Scientist: The target is a VOC domain-containing protein from the Terrabacteria group.

Target sequence: MTSNHITSLHIRSVPVLDQDEALDFYTSHLGFEVRDDIDLGFMRWLTVGVPGQDTSLLLELVGGPQHDEATAAQVRELVTKGALGGLFLQSSDVHATYAALVDAGVEVTQEPVQQPYGTDFGIRDPFGNHIRIAQPNGASPQEVQEQYDSADA

Starting minibinder sequence: SSEYIERLLEIARESGSTTAIEAVEEVRENPTPENLRMLVRVAAFFVAMKGASRELLELVRELAKEKGMENVYDEALEKVFGNSPTMRPFLN

Here is the predicted structure of the unmutated complex.
């Protein structure tokens, strides 16, 4: 059997330092919808997702039930430095998305740049997590590679 | 002291989770429905989201049964997780 039995990526955790601030950022500025917002007592189970897609982000407060305080402190430092993995999102109109985020005062790490695969830009969420947002141009991986190879000539 | 409590404390200490340790200790010291409900929620979270063995929930159920509160265990799972679109897939 050459296939594995994984059928989907259901939830991806995103470390946040304040869940109300995270909820506002991801819904108001990135257009995510709330999937669950449940007070479990020991934690707030807060999930959001892109409308029309099944995968959800868990906006997980650092220092939750699985970390001791020393570990939580280390994770907070890494988030603030932008040292953890990022999110890669797509937009149907990258320039409109960029303009709206700038108007909202969101931290920009890279202005829109045309690349062989499309136009993309970079931001950080309020806690330091890197987010890249791209509008693909429809080029195949082969076509993208060919552009890079030509530029090296 | 309950053999289930001791095993649960062992698992909680291995996890390094203060939340898990405290949830078990609260039931040990004061086995109220409220404290058991919290322990059920914590255990379900660790099984569903952090890869803990399902033995964890079985131990909590046996503890609930020992304390005459199996109905609290059943209700805690259903009321909190039964209709959650993001947690329910992990509970079945």
């Amino acid at each position: 059997m050459t296939s594995n039995h994984i059928t989907s990526l259901h939830i991806r955790s995103v470390p946040v330092l304040d869940q109300d601030e995270a909820l506002d950022f991801y819904t108001s500025h990135l257009g995510f919808e709330v999937r669950d917002d449940i007070d479990l007592g020991f934690m707030r189970w807060l999930t959001v997702g892109v409308p029309g897609q099944d995968t959800s982000l868990l906006l997980e407060l650092v220092g939750g039930p699985q970390h001791d305080e020393a570990t939580a402190a280390q994770v907070r430092e890494l988030v603030t430095k932008g040292a953890l993995g990022g999110l890669f999102l797509q937009s149907s109109d990258v320039h409109a998305t960029y303009a709206a985020l700038v108007d909202a005062g969101v931290e920009v790490t890279q202005e829109p740049v045309q690349q062989p695969y499309g136009t993309d830009f970079g931001i950080r969420d309020p806690f330091g997590n890197h987010i890249r947002i791209a509008q693909p141009n429809g080029a195949s991986p082969q076509e993208v590679q060919e552009q890079y190879d030509s530029a090296d000539a | 002291s309950s053999e289930y409590i001791e095993r649960l404390l062992e698992i909680a200490r291995e996890s390094g989770s203060t939340t898990a340790i405290e949830a078990v200790e609260e039931v040990r010291e004061n086995p109220t429905p409220e404290n058991l409900r919290m322990l059920v929620r914590v255990a379900a979270f660790f099984v569903a989201m952090k890869g803990a063995s399902r033995e964890l929930l079985e131990l909590v159920r046996e503890l609930a049964k020992e304390k005459g509160m199996e109905n609290v265990y059943d209700e805690a799972l259903e009321k909190v997780f039964g209709n959650s679109p993001t947690m329910r897939p992990f509970l079945n």

Colleague: Every structure we discuss, and every gain, loss or lack of change, is computed rather than measured.

Scientist: What does Phe81→Tyr do in the binder's helix 5?

Colleague: Predicted affinity stays about the same. Phe81 rests against the target's Leu40, whereas the more polar tyrosine makes no lasting target contact, suggesting that this contact contributes little. The starting design remains our reference.

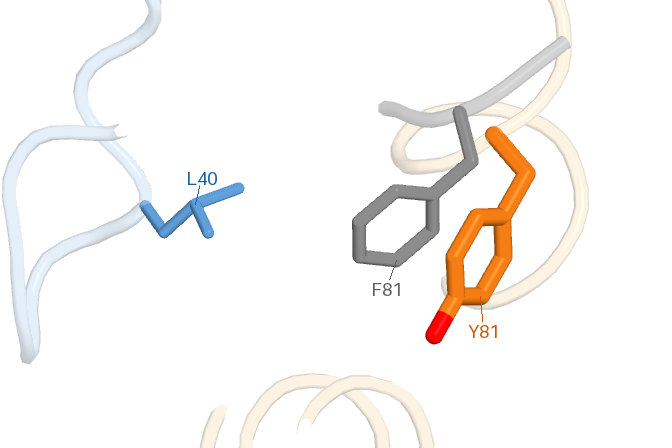
Phe81→Tyr beside target Leu40, with the old side chain gray, the new one orange and target residues blue. Throughout, dashed lines are the polar contacts of just the one model drawn; some don't hold up in repeat predictions, and the text doesn't count them.

Scientist: And Thr86→Asp in the loop before helix 6, with Phe90→Ser in that helix?

Colleague: This variant is predicted to bind far worse, and is dropped. Thr86 hydrogen-bonds to the target's Asp36, Trp45 and Thr47, and through its backbone to His10 and Asp36. Phe90 lies against target His10. The variant cannot be placed reliably, so its contacts are unknown. Aspartate may repel target Asp36, and serine removes an aromatic surface, but I cannot separate the effects.

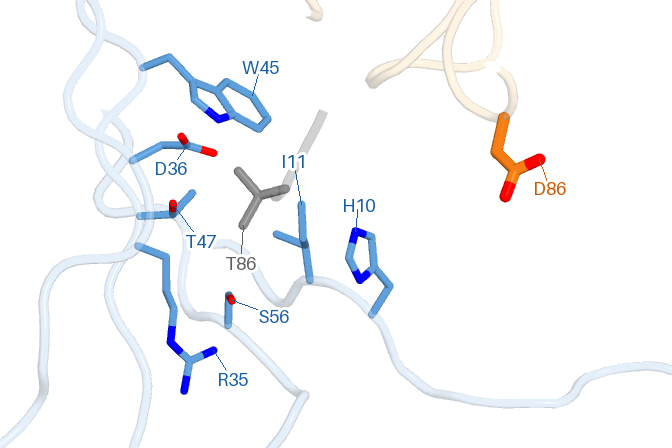
Thr86→Asp overlaid on the reference's pose, near target His10, Asp36, Trp45 and Thr47.

Scientist: What about Pro85→Gln in that loop and Met87→Phe in helix 6?

Colleague: The pair scores level with the reference, which stays. Pro85 touches target Asp36. Gln85 instead makes a backbone hydrogen bond to it, while leaning on target Arg35 and bonding to that residue's backbone. Phe87 meets target Trp45 as methionine does, so either hydrophobic side chain seems acceptable. The binder's Phe90 also reaches target Ile11, yet the added contacts bring no net gain.

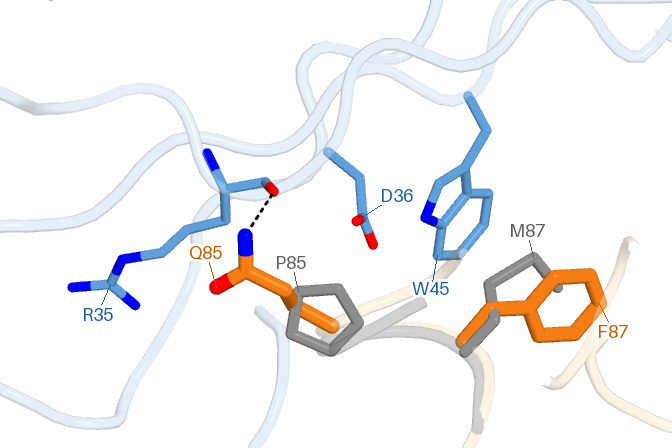
Pro85→Gln and Met87→Phe with target Arg35, Asp36 and Trp45.

Scientist: How does Arg41→Lys in helix 3 fare with Met87→Gly?

Colleague: The modelled interaction gets much weaker, so neither is kept. Arg41 only grazes the target's Leu40 and Phe42, while Met87 sits against its Trp45. The variant has no dependable bound structure. Lysine preserves the charge, whereas glycine removes a side chain and can loosen a helix, so I suspect Gly87, though it is not tested alone.

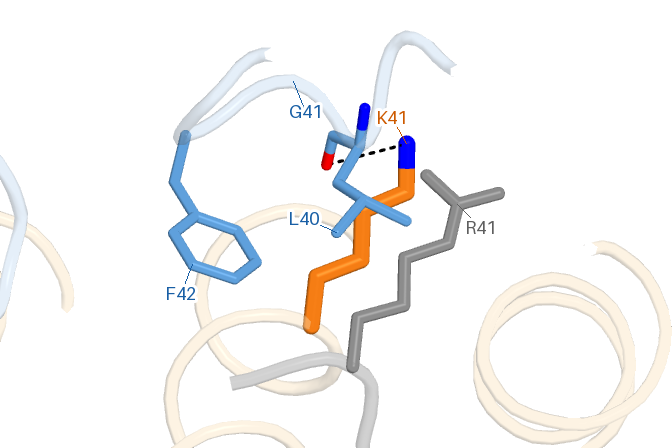
Arg41→Lys near target Leu40, Gly41 and Phe42.

Scientist: Suppose helix 3 takes Arg41→Asp and Val42→Thr.

Colleague: Predicted affinity decreases, and the reference stands. The new contacts are too uncertain to describe. Threonine puts a hydroxyl where valine offers a nonpolar surface to target Phe42, and aspartate reverses the charge near target Asp39. Either could be costly.

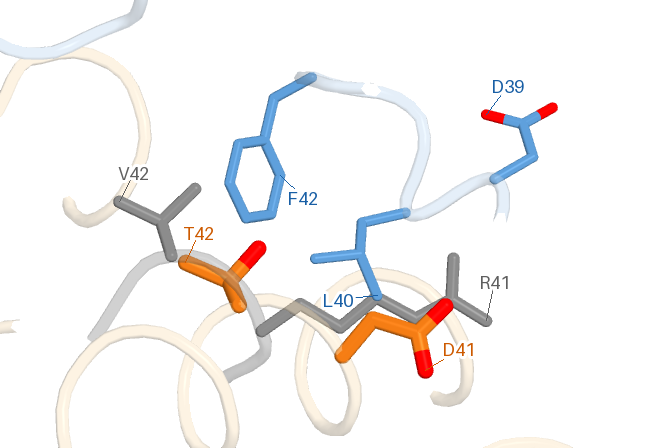
Arg41→Asp and Val42→Thr with target Asp39, Leu40 and Phe42.

Scientist: What happens with Lys50→His in helix 3 and Pro85→His in the loop?

Colleague: There is no clear change in silico, so neither carries forward. His50 keeps lysine's contact with target Gln66 but loses the salt bridge to target Glu60. His85 still touches target Asp36 and adds a backbone hydrogen bond to it. The salt bridge may matter little, or the mutations may offset each other.

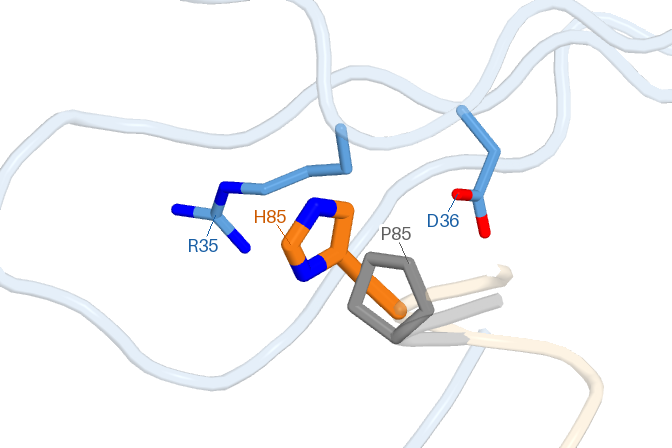
Pro85→His beside target Arg35 and Asp36.

Scientist: And Met49→Tyr in helix 3, with Ala76→Val in helix 5?

Colleague: This variant is predicted to bind better and becomes the reference. Met49 touches the target's Trp45. Tyrosine keeps that contact, extends to the target's Leu58 and Glu60, and hydrogen-bonds to Glu60, whose carboxylate suits a hydroxyl donor. The gain comes despite binder Ser17 losing its hydrogen bond to the backbone of target Pro65. Position 76 has no stable target contact before or after, making Tyr49 the likelier contributor, though the pair cannot establish that.

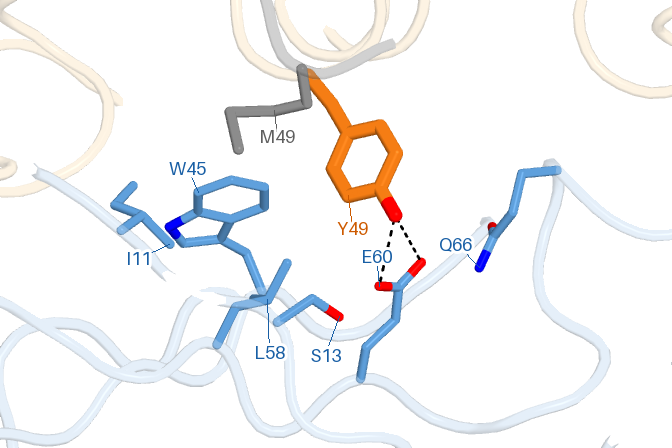
Met49→Tyr among target residues including Trp45, Leu58 and Glu60.

Scientist: From there, what do Arg41→Gly and Thr86→Arg do?

Colleague: They score far below the reference and are discarded. Arg41 touches target Leu40, and Thr86 holds its hydrogen-bond network around target Asp36, Trp45 and Thr47. No trustworthy arrangement emerges for the variant. Arginine may be too bulky for threonine's site, and glycine may destabilize helix 3. Both replacements of Thr86 accompany large losses, suggesting its size and hydroxyl matter, although each comes with another mutation.

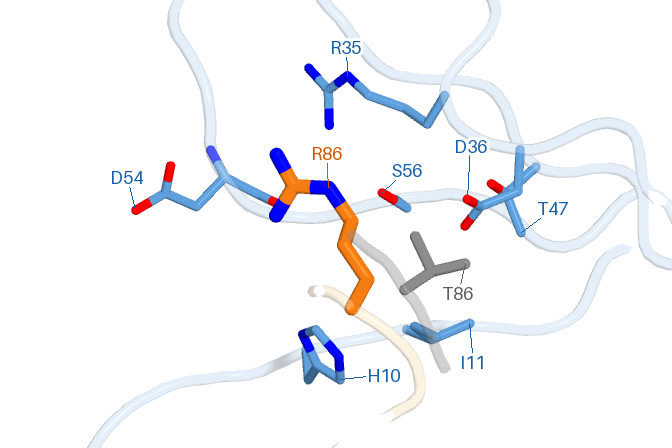
Thr86→Arg with target residues including His10, Arg35, Asp36 and Thr47.

Scientist: How about Met38→Trp in helix 3 and Ser84→Arg in the loop?

Colleague: Predicted affinity decreases sharply, so the reference is unchanged. Met38 lies against the target's Gly41 and Phe42, and Ser84 hydrogen-bonds to its Asp36. Both replacements are larger and might crowd the interface, but the variant's placement is too uncertain to tell.

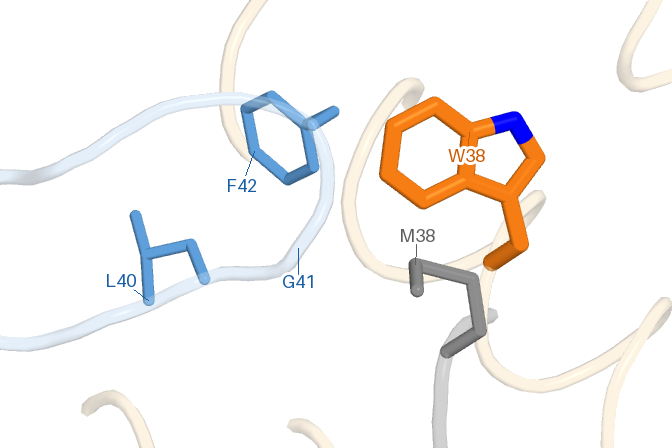
Met38→Trp near target Leu40, Gly41 and Phe42.

Scientist: What does Arg41→Asn do alone?

Colleague: It outperforms the reference in silico and is carried forward. Asparagine retains arginine's contact with target Leu40 and adds a hydrogen bond to that residue's backbone. Its short, neutral amide plausibly meets this target loop more easily than a long, flexible side chain does. Elsewhere, binder Phe90 gains contact with target Ile11.

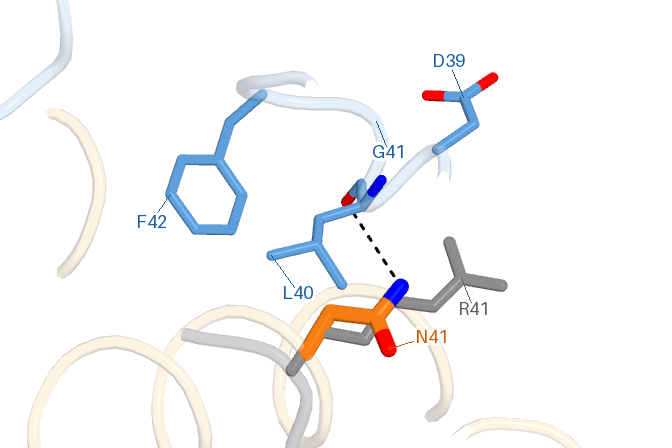
Arg41→Asn with target Asp39, Leu40, Gly41 and Phe42.

Scientist: And Phe45→Tyr in helix 3, together with Phe90→Leu in helix 6?

Colleague: The modelled interaction gets stronger, and both join the reference. Tyr45 keeps phenylalanine's contacts with the target's Phe42, Met43 and Pro65, gives up target Trp45, and hydrogen-bonds to target Gln66. Leu90 stays against target His10 while trading target Ile11 for Trp45, and binder Thr86 picks up target Arg35. Leucine may cover the surface tyrosine leaves, but neither mutation can take sole credit.

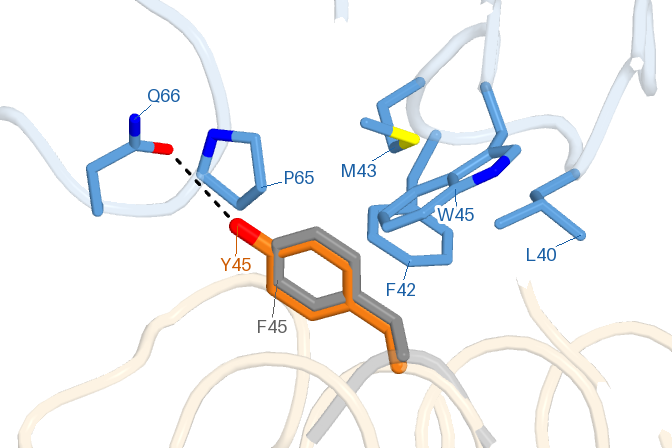
Phe45→Tyr among target residues including Phe42, Met43, Trp45, Pro65 and Gln66.

Scientist: What comes of Lys50→Met in helix 3?

Colleague: Predicted binding is essentially unchanged, so lysine stays. In this reference, Lys50 no longer forms its salt bridge and merely brushes target Gln66. Methionine settles more fully against Gln66 without benefit, suggesting that neither the charge nor this packing matters much here.

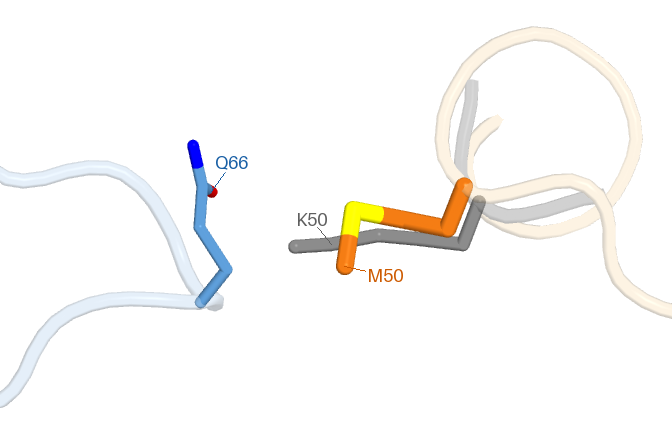
Lys50→Met beside target Gln66.

Scientist: What about Tyr49→Phe, next door?

Colleague: That variant underperforms in silico, and tyrosine is retained. Phenylalanine contacts the target's Trp45, Leu58 and Glu60 but lacks the hydroxyl that bonds to Glu60. Binder Tyr45 also loses its bond to target Gln66 while regaining target Trp45, and binder Ser17 and Thr19 regain contacts with target Pro65. These additions apparently fail to compensate. Since only the hydroxyl is removed, I infer that it matters, through its own bond or by positioning its neighbours.

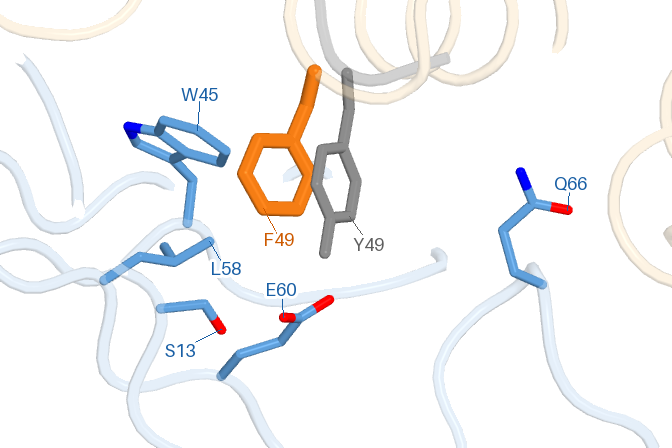
Tyr49→Phe with target residues including Trp45, Leu58, Glu60 and Gln66.

Scientist: How does Arg37→Lys, earlier in helix 3, compare?

Colleague: It scores on a par with the reference and is not adopted. Neither side chain engages the target consistently, and both are positively charged, which fits a neutral result.

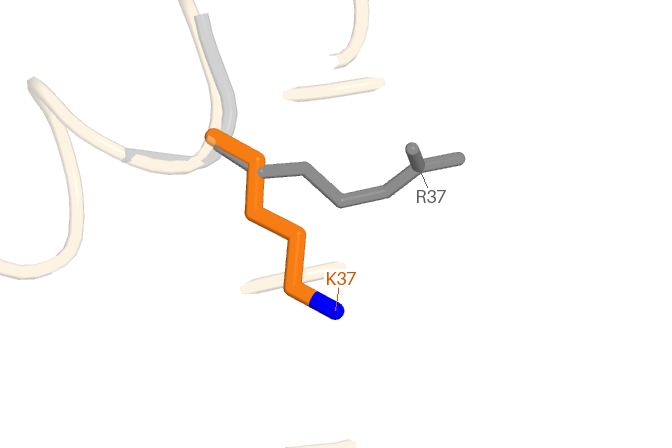
Arg37→Lys, with no target residue near enough to be drawn.

Scientist: And Lys50→Met combined with Gly82→Asp in helix 5?

Colleague: The modelled interaction holds steady, and so does the reference. Met50 again rests on target Gln66, which lysine only skims. Position 82 makes no persistent target contact as glycine or aspartate, so the added charge seems tolerated.

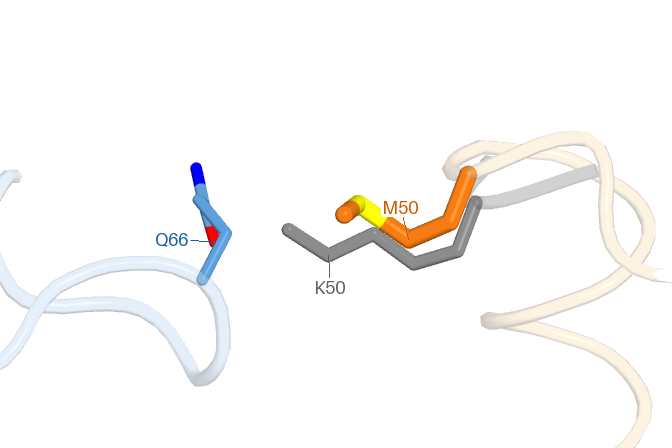
Lys50→Met in the paired variant, beside target Gln66.

Scientist: Which design comes out best overall?

Colleague: The one carrying Arg41→Asn, Phe45→Tyr, Met49→Tyr, Ala76→Val and Phe90→Leu. It is predicted to bind far better than the start, with a confidently modelled interface.

Final sequence: SSEYIERLLEIARESGSTTAIEAVEEVRENPTPENLRMLVNVAAYFVAYKGASRELLELVRELAKEKGMENVYDEVLEKVFGNSPTMRPLLN

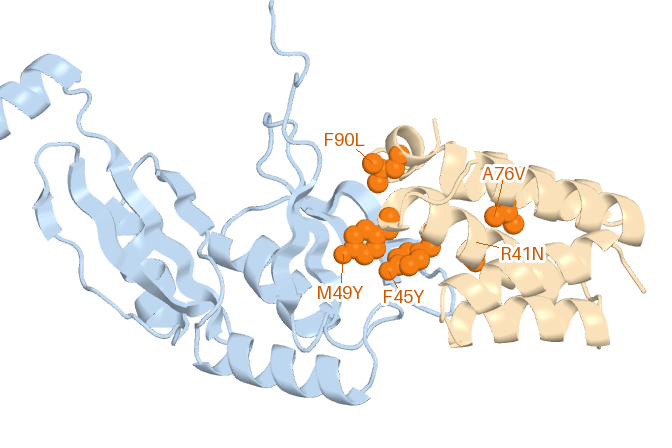
The final complex, with the target pale blue, the binder pale orange and side chains that differ from the start as orange spheres.

Scientist: So what does this target want from a binder?

Colleague: The predictions favor a helix 3 that combines hydrophobic contact with well-placed hydrogen bonds. The binder's Met38, Val42 and Tyr45 cover the target loop around Gly41, Phe42 and Met43. Asn41 offers a short amide to the backbone of target Leu40, while Tyr45 and Tyr49 bond to target Gln66 and Glu60, respectively. The evidence is cleanest for Asn41 and the Tyr49 hydroxyl, each isolated by a single mutation.

They also favor keeping the binder's small, hydroxyl-bearing Ser84 and Thr86 beside target Asp36, and hydrophobic side chains at binder positions 87 and 90 against target Trp45 and His10. Binder positions 37, 50, 81, 82 and 85 tolerate the replacements tried without improving.

Avoid removing the Tyr49 hydroxyl. More tentatively, because these mutations come in pairs, the predictions disfavor charged residues at binder position 86, extra bulk at 38 or 84, glycine at 41 or 87, aspartate at 41, and small polar side chains at 42 or 90.